The target was a DUF721 domain-containing protein from a Latescibacteria bacterium.

Target sequence: MLRPLGELIELWASSLGIERKLSEWRACSLWEEVVGEAIARNTAVMGIQGGVLVVRVRSAPWRNELFFMKPEILEKLNHRIGRKVVRDIRFVQ

Starting nanobody, numbered sequentially along the chain: DVQLQASGGGSVQAGGSLRLSCVASQNISSFDLLGWYRQVPGSQRERVALIVGKTITYAGSVEGRFTISRDNAKNSIYLQMNNLKPEDSAVYYCRALDDNGYWGQGTQVTVSS

Backbone model:
């Protein structure tokens, strides 16, 4: 049974809020897969708010290395999510 | 306490190749990150190639031309640099990281056009 096209568009639009929340959760869950085991065991994802992923880093040398890697990590995260959800990563100690 | 000794730099014409070596004073299998950075006078040190765990990453400007490798038996990491360009001229530093960060002495690479 096919719904009218306009009704399908409204259902799609109302789901966008859910998709955004799921995409943000996915960004947090994808951290280790994107950065690999070595970086993951020296970091801890604290959460995401307003498109900013907050990551605690074990030491200052690791924080410096991750700062240099940030553009690549952002690109990989958003690519795996399928849309641009993560705007920035804040590395904290 | 960890010493890294870089070597293999030199002068070469554009299009040429060089291989950099870095020998560590201890077993390199214990480091989570190994790699190479470079620095041009007046600029900040920049990443060239890193081995992070099992993952190898390259700066976009060198991808396809440079290859990083390691030899655990010789406690060494290498950077094979092919198709060198004048903008690759810099002091190259090796890097090792576990809980602490260690830098090697630089080795100069000069590429003339």

Every structure and binding effect described here was predicted by computation, and none was measured.

## Mutant 1: positions 97 and 99

Two swaps were made in the nanobody's CDR3 loop, leucine 97 to tyrosine and aspartate 99 to asparagine. Leu97 had rested against the target's Pro61, Trp62 and Glu65, and Asp99 had formed a salt bridge with its Arg58.

The mutant scored below the starting design, which remained the baseline. No reliable complex was modelled. The bulkier tyrosine may have fitted poorly, but the swaps were not separated.

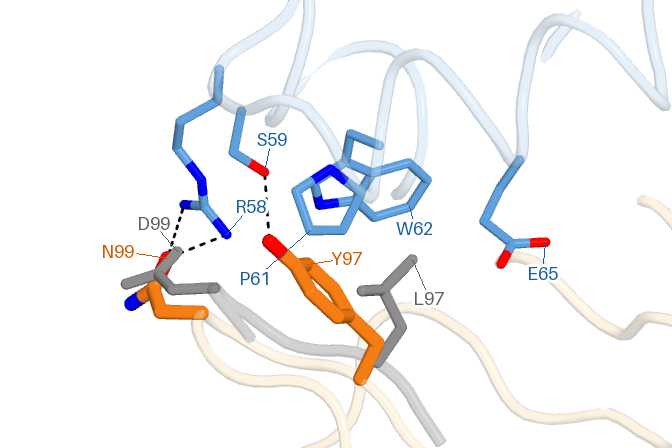
Leucine 97 to tyrosine and aspartate 99 to asparagine near target Arg58, Pro61 and Trp62, with old side chains gray, new ones orange and target residues blue. Dashes in these pictures mark polar contacts in a single prediction; only those that persist from model to model count as bonds in the text.

## Mutant 2: positions 33, 50, 53 and 98

This mutant changed leucine 33 to glycine, leucine 50 to aspartate, glycine 53 to glutamate and aspartate 98 to lysine. Leu33 had lain against target Trp62 and Glu65, Leu50 had grazed Glu65 and Met69, Gly53 had brushed Ala38, and Asp98 had a backbone hydrogen bond with Trp62.

The calculation disfavored the set and left its placement uncertain. Removing both leucines plausibly cost hydrophobic contact.

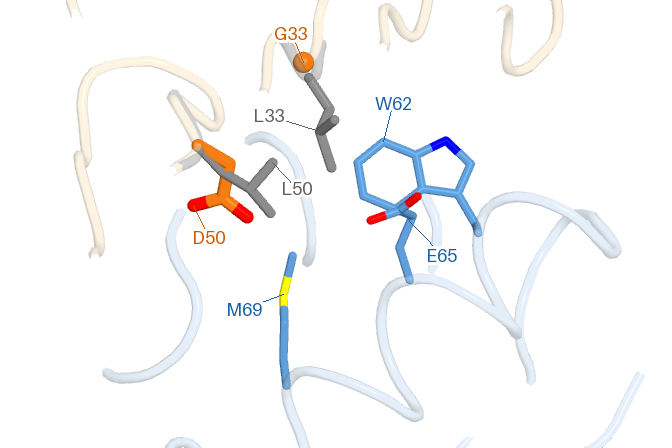
Leucine 50 to aspartate and leucine 33 to glycine near target Trp62, Glu65 and Met69, with the mutant laid onto the earlier pose.

## Mutant 3: positions 32 and 53

The swaps were aspartate 32 to serine in CDR1 and glycine 53 to tyrosine in CDR2. Asp32 had a salt bridge to target Arg41, a hydrogen bond to Asn42 and contact with Trp62. Gly53 lay lightly against Ala38.

Predicted affinity decreased. Without a dependable model, lost polar contacts could not be distinguished from crowding by the tyrosine.

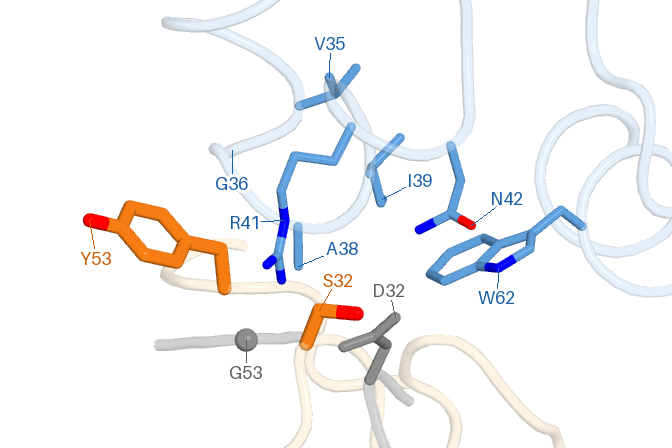
Aspartate 32 to serine and glycine 53 to tyrosine near target Ala38, Arg41 and Asn42.

## Mutant 4: position 99

A single swap, aspartate 99 to serine, replaced the side chain paired with target Arg58.

It was predicted to be highly advantageous and became the baseline. Ser99 leaned against Arg58 and made a backbone hydrogen bond with target Ser59, while nanobody Arg47 lost its salt bridge to target Glu72. Exposed salt bridges often contribute little, since water competes for both charges. The loop may have settled better in this setting, though the contacts did not fully explain so large a gain.

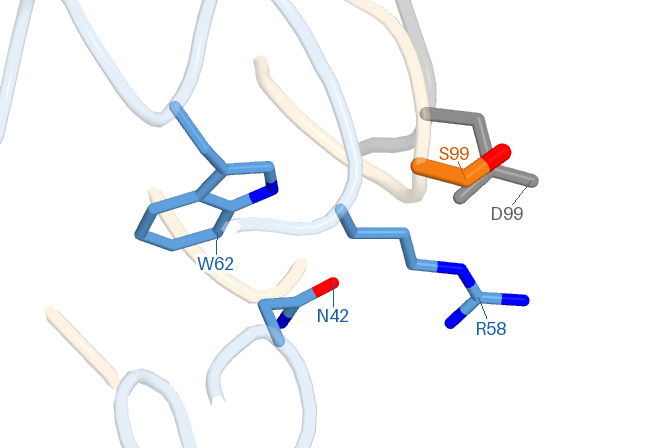
Aspartate 99 to serine near target Asn42, Arg58 and Trp62.

## Mutant 5: positions 55 and 98

Next came threonine 55 to methionine and aspartate 98 to asparagine. Thr55, in CDR2, had no lasting target contact, and Asp98 bonded through the backbone to target Trp62.

The pair scored far below the baseline. Asn98 kept its bond, while Met55 only skimmed target Ile39, Met69, Glu72 and Lys76. Nanobody Val52 gained contact with Trp62 and Met69, and Thr57 a hydrogen bond to Glu72, but Ser99 lost its bond to Ser59. The nanobody may have shifted at the expense of CDR3.

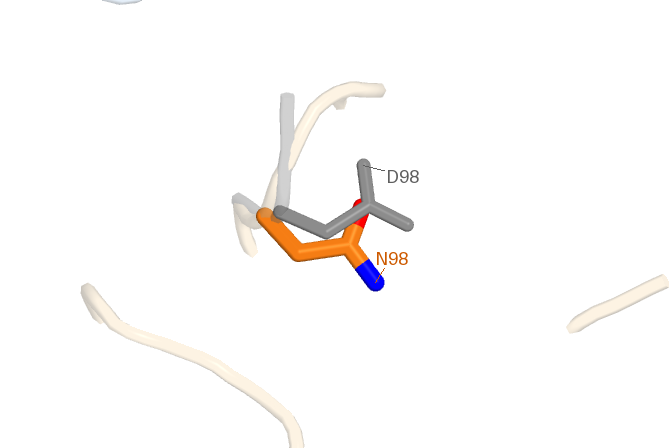
Aspartate 98 to asparagine, with no target residue close enough to be drawn.

## Mutant 6: position 52

The swap valine 52 to alanine shortened a CDR2 side chain resting on target Ile39.

It was disfavored by the calculation. Ala52 still reached Ile39, and nanobody Leu50 gained contact with target Met69. With its neighbors unchanged, alanine perhaps filled this hydrophobic space less completely.

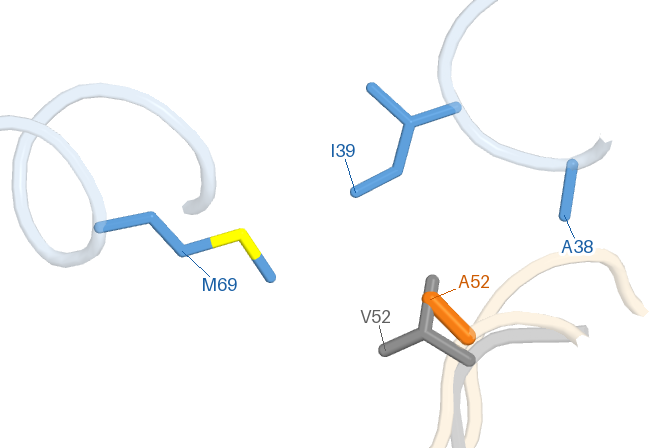
Valine 52 to alanine near target Ala38, Ile39 and Met69.

## Mutant 7: positions 32, 97, 99 and 101

This mutant combined aspartate 32 to asparagine, leucine 97 to alanine, serine 99 to glycine and glycine 101 to serine. Asp32 had contacted target Ala38, Arg41, Asn42 and Trp62. Leu97 had covered Pro61 and Trp62, Ser99 had engaged Arg58 and Ser59, and Gly101 had grazed Pro61.

Predicted affinity decreased sharply, and no trustworthy arrangement emerged. Trimming Leu97 probably removed useful packing, although any of the swaps could have contributed.

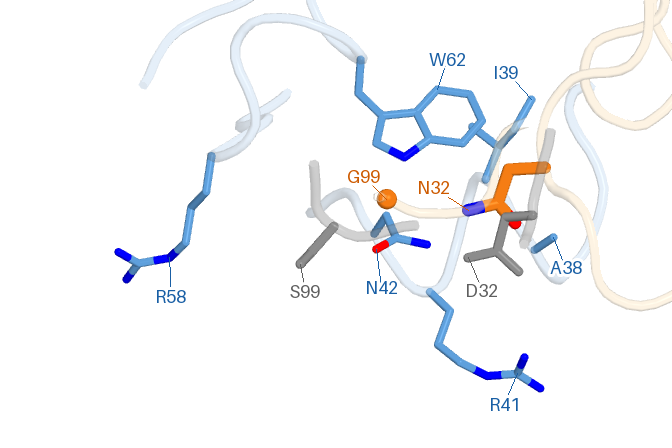
Aspartate 32 to asparagine and serine 99 to glycine near target Arg41, Asn42 and Arg58.

## Mutant 8: positions 32, 33, 97 and 100

The swaps were aspartate 32 to tyrosine, leucine 33 to asparagine, leucine 97 to tryptophan and asparagine 100 to methionine. Asp32 had paired with target Arg41, both leucines had flanked Trp62, and Asn100 had brushed Ser59.

The combination was predicted to be very damaging, and the complex could not be modelled with confidence. Making one leucine polar and the other much larger may have spoiled the fit around Trp62.

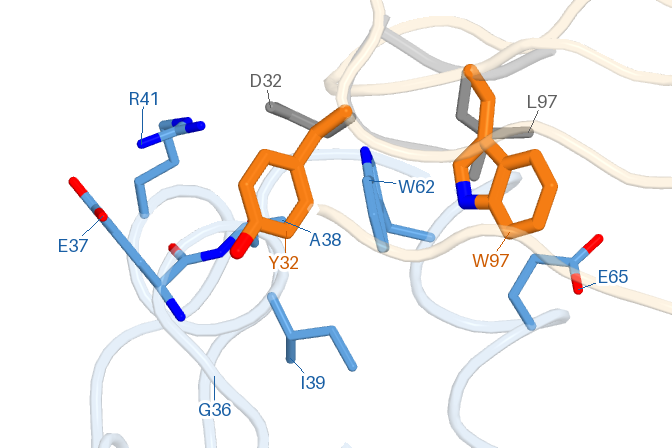
Aspartate 32 to tyrosine and leucine 97 to tryptophan near target Arg41 and Trp62, with the mutant laid onto the earlier pose.

## Mutant 9: positions 30, 98, 99 and 100

Here the changes were serine 30 to arginine, aspartate 98 to asparagine, serine 99 to aspartate and asparagine 100 to aspartate. Ser30 had no stable target contact, while the CDR3 residues met target Trp62, Arg58 and Ser59.

The mutant scored below the baseline. Asp99 restored the Arg58 salt bridge, and the backbone bonds to Ser59 and Trp62 survived. Neither Arg30 nor Asp100 held onto the target. These contacts offered no clear explanation, though the swap to Asn98 was shared with mutant 5.

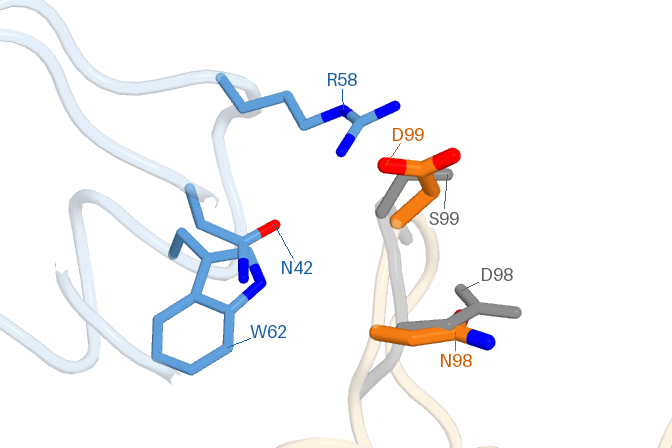
Serine 99 to aspartate and aspartate 98 to asparagine near target Arg58 and Trp62.

## Mutant 10: positions 30, 52, 55 and 99

This mutant carried serine 30 to isoleucine, valine 52 to alanine, threonine 55 to methionine and serine 99 to asparagine. Ser30 and Thr55 had lacked regular partners, Val52 had touched target Ile39, and Ser99 had engaged Arg58 and Ser59.

Predicted affinity increased, and all four swaps entered the baseline. Met55 now nestled against target Val35, Ile39, Glu72 and Lys76. Ala52 stayed on Ile39, Asn99 hydrogen-bonded to Arg58, and Ile30 found no firm partner. Nanobody Leu50 gained target Phe68, while Lys54 reached Gly36 and the backbone of Glu33.

Alanine 52 had been disfavored alone, and methionine 55 in other company. The smaller alanine may have let the flexible methionine settle between the target's helices, but no mutant tested that pair alone.

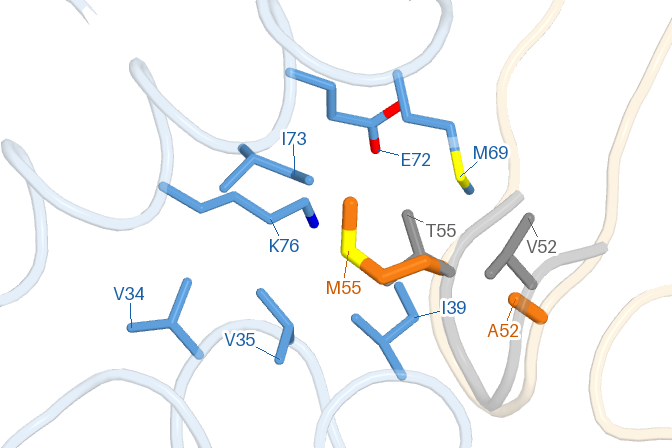
Threonine 55 to methionine and valine 52 to alanine near target Val35, Ile39 and Lys76, with the old nanobody laid onto the new pose.

## Mutant 11: position 50

The swap leucine 50 to tryptophan enlarged a side chain seated against target Glu65, Phe68 and Met69.

The calculation strongly disfavored it. Trp50 retained only Met69, and nanobody Arg47 lost a hydrogen bond to the backbone of target Asn64. The rigid indole was probably too large to sit where leucine had.

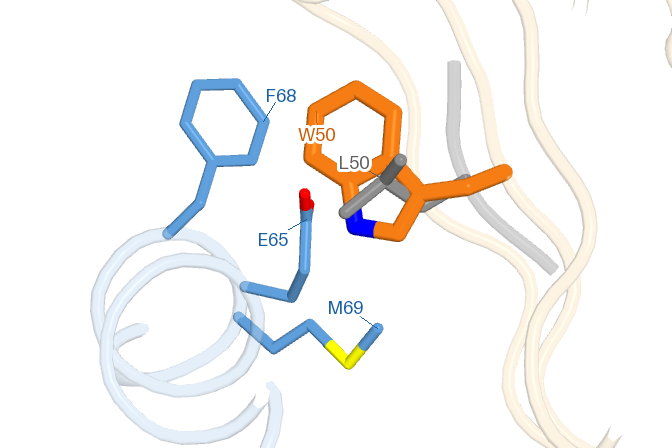
Leucine 50 to tryptophan near target Glu65, Phe68 and Met69.

## Mutant 12: positions 32 and 99

The swaps were aspartate 32 to tyrosine and asparagine 99 to aspartate. Asp32 had bonded to target Arg41 and Asn42 and touched Ala38 and Trp62. Asn99 had hydrogen-bonded to Arg58.

This mutant scored above the baseline and replaced it. Asp99 regained the Arg58 salt bridge, while Tyr32 merely grazed Ala38. Nanobody Phe31 now lay against target Glu37 and Arg41, and Met55 added Met69, although Lys54 lost its contacts and Arg47 its bond to Asn64. The new packing and restored charge pair may together have outweighed the losses. Asp32's polar contacts were evidently dispensable here.

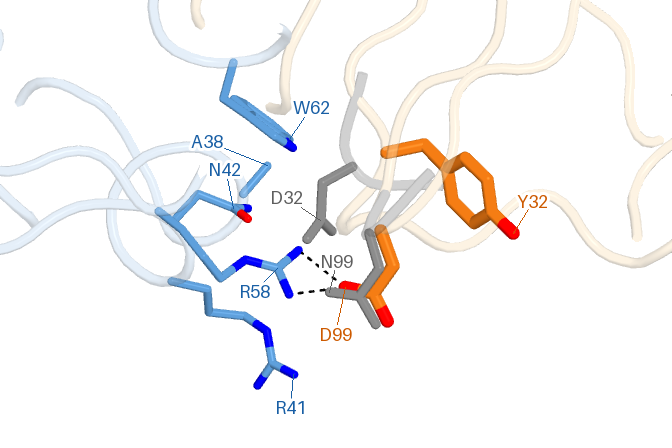
Aspartate 32 to tyrosine and asparagine 99 to aspartate near target Ala38, Arg41 and Arg58.

## Mutant 13: position 33

The swap leucine 33 to alanine cut back a side chain spanning target Trp62 and Glu65.

It was predicted to be damaging. Ala33 kept Trp62 but no longer reached Glu65, suggesting that leucine's length mattered. Even a charged residue such as glutamate offers a nonpolar stem for packing.

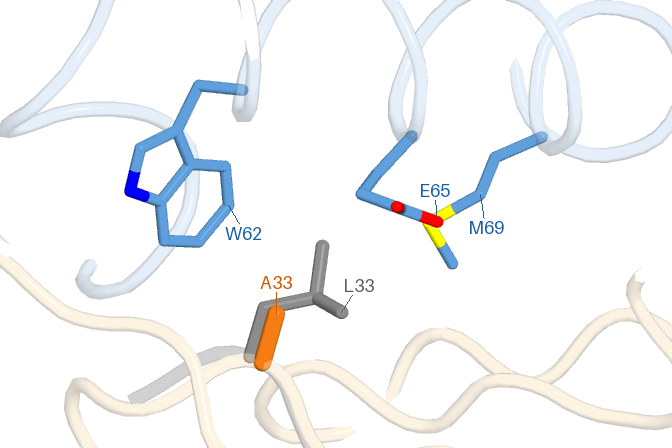
Leucine 33 to alanine near target Trp62, Glu65 and Met69.

## Mutant 14: positions 30 and 52

This mutant paired isoleucine 30 to serine with alanine 52 to aspartate. Ile30 had lightly touched target Glu37 and Ala38, and Ala52 had sat on Ile39.

Predicted affinity decreased steeply, with no convincing model of the complex. Earlier baselines had accommodated Ser30, so the likelier cause was aspartate, whose charge would be costly to bury against Ile39.

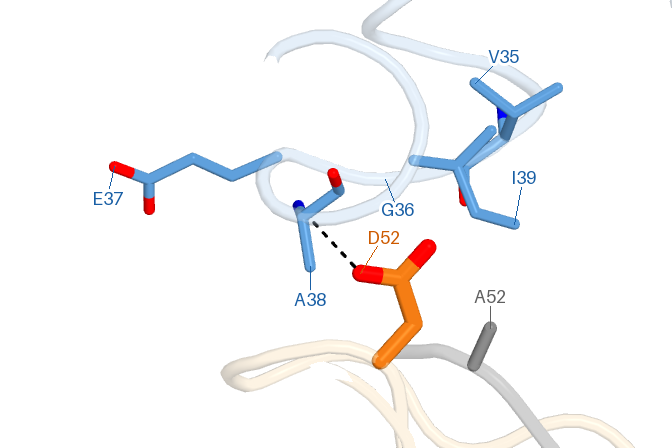
Alanine 52 to aspartate near target Val35, Ala38 and Ile39.

## Mutant 15: positions 31 and 33

The swaps were phenylalanine 31 to isoleucine and leucine 33 to aspartate. Phe31 had lain along target Glu37 and Arg41, and Leu33 across Trp62 and Glu65.

The mutant scored far below the baseline, and its position on the target was unresolved. Aspartate could have been repelled by Glu65, while isoleucine lacked a flat ring to lay against Arg41.

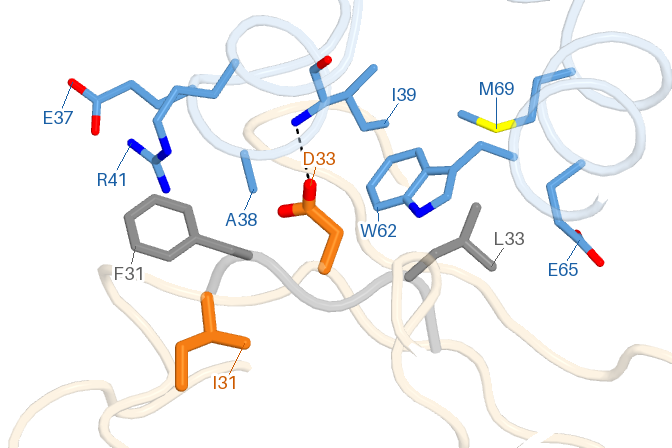
Leucine 33 to aspartate and phenylalanine 31 to isoleucine near target Glu37, Arg41, Trp62 and Glu65.

## Mutant 16: positions 31, 33, 53 and 57

This set comprised phenylalanine 31 to lysine, leucine 33 to isoleucine, glycine 53 to leucine and threonine 57 to lysine. Phe31 had contacted target Glu37 and Arg41, and Leu33 had met Trp62 and Glu65. Gly53 had skimmed Ala38, and Thr57 had rested on Phe68 and Met69.

The set was heavily disfavored by the calculation. Lys31 made only glancing contacts, including one with the like-charged Arg41, and Ile33 lost Glu65. Leu53 reached target Gly36 and Glu37, and Lys57 kept threonine's partners. Weaker CDR1 packing was a plausible cause.

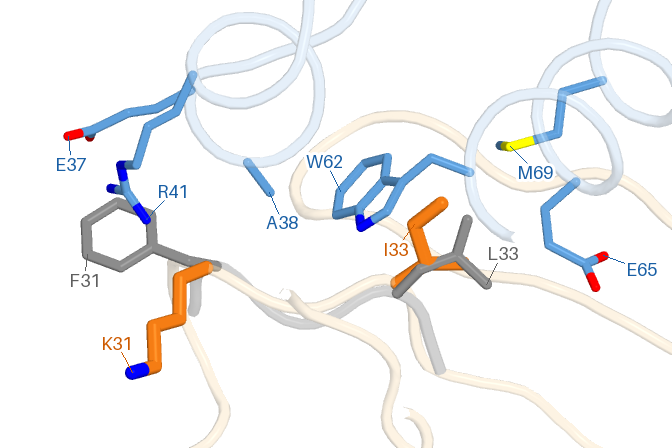
Phenylalanine 31 to lysine and leucine 33 to isoleucine near target Glu37, Arg41, Trp62 and Glu65.

## Mutant 17: positions 30 and 53

The swaps were isoleucine 30 to glycine and glycine 53 to alanine. Both old residues had slight contact with target Ala38, and Ile30 also with Glu37.

They were predicted to be severely damaging, and no binding arrangement was well supported. Such light contacts did not explain the result. Glycine permits backbone angles that other residues resist, so adding or removing one may have reshaped a loop.

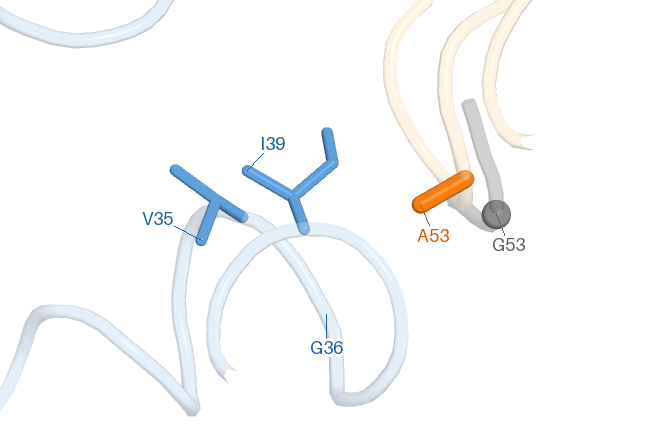
Glycine 53 to alanine near target Val35, Gly36 and Ile39.

## Mutant 18: positions 50, 55, 97 and 99

This mutant changed leucine 50 to phenylalanine, methionine 55 to lysine, leucine 97 to aspartate and aspartate 99 to glutamate. Leu50 had touched target Glu65, Phe68 and Met69, and Met55 had lain among Val35, Ile39, Met69, Glu72, Ile73 and Lys76. Leu97 had covered Pro61 and Trp62, and Asp99 had paired with Arg58.

Predicted affinity decreased greatly, and the modelled placement was unreliable. Putting charges into two largely hydrophobic sites was a likely reason.

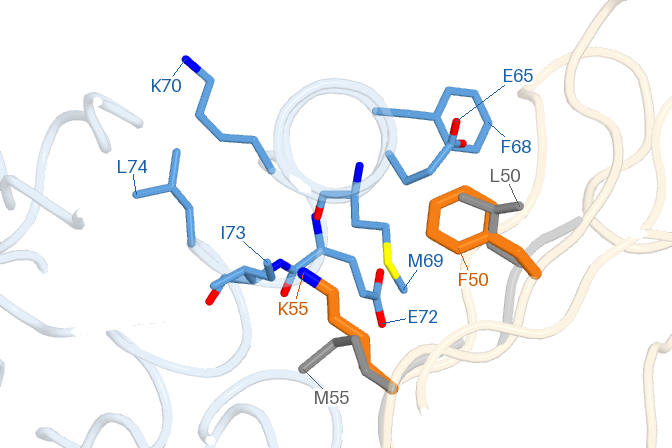
Methionine 55 to lysine and leucine 50 to phenylalanine near target Phe68, Met69 and Ile73, with the mutant laid onto the earlier pose.

## Mutant 19: positions 31 and 33

The swaps were phenylalanine 31 to tyrosine and leucine 33 to tryptophan. Phe31 had leaned on target Glu37 and Arg41, and Leu33 on Trp62 and Glu65.

The pair scored far below the baseline. Yet Tyr31 added a hydrogen bond to Glu37, Trp33 extended to target Ile39, Leu66 and Met69, and nanobody Arg47 regained its bond to Asn64. The added contacts did not account for the outcome, although tryptophan may have strained the fit.

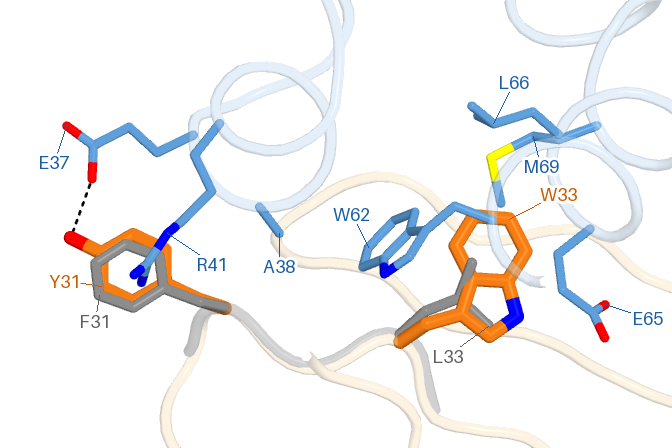
Leucine 33 to tryptophan and phenylalanine 31 to tyrosine near target Glu37, Arg41, Trp62 and Met69.

## What the target wants from a binder

The best design was mutant 12, which scored far above the start and had a confidently modelled interface. It retained serine 30 to isoleucine, aspartate 32 to tyrosine, valine 52 to alanine and threonine 55 to methionine. Position 99 had returned to aspartate.

Final sequence: DVQLQASGGGSVQAGGSLRLSCVASQNISIFYLLGWYRQVPGSQRERVALIAGKMITYAGSVEGRFTISRDNAKNSIYLQMNNLKPEDSAVYYCRALDDNGYWGQGTQVTVSS

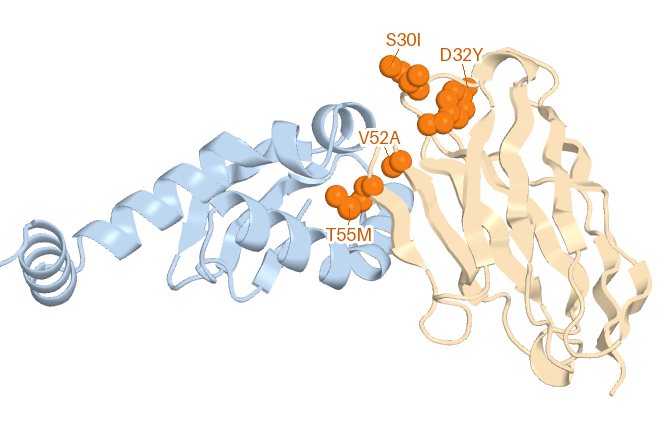
The whole final complex, with the target pale blue, the nanobody pale orange and side chains that differ from the start as orange spheres.

The predictions favored medium-sized hydrophobic side chains against the target's helices. Nanobody Leu33 and Leu97 flanked target Trp62, while Leu50 and Thr57 covered Phe68 and Met69. Met55, accompanied by Ala52, occupied the patch around target Val35, Ile39 and Ile73, and Phe31 laid its ring along Glu37 and Arg41. Single swaps supported leucine at 33 and 50, whereas the case for the other choices rested on combined swaps or modelled contacts.

Polar contacts completed the modelled interface. Target Glu65 took a hydrogen bond from nanobody Tyr37 and salt bridges from Arg47 and Arg95, while nanobody Asp98 kept its backbone bond to target Trp62. Opposite target Arg58, the predictions favored a small polar or acidic residue at 99, with the choice depending on the rest of the design.

The calculation disfavored shrinking Leu33 or enlarging Leu50 to tryptophan. It also disfavored every mutant that replaced Gly53, Leu97 or Asp98, or put a charge at 31, 33, 50, 52 or 55, although those swaps always came with others. Overall, the predictions favored close-fitting nonpolar side chains at these packing sites over added bulk or buried charge.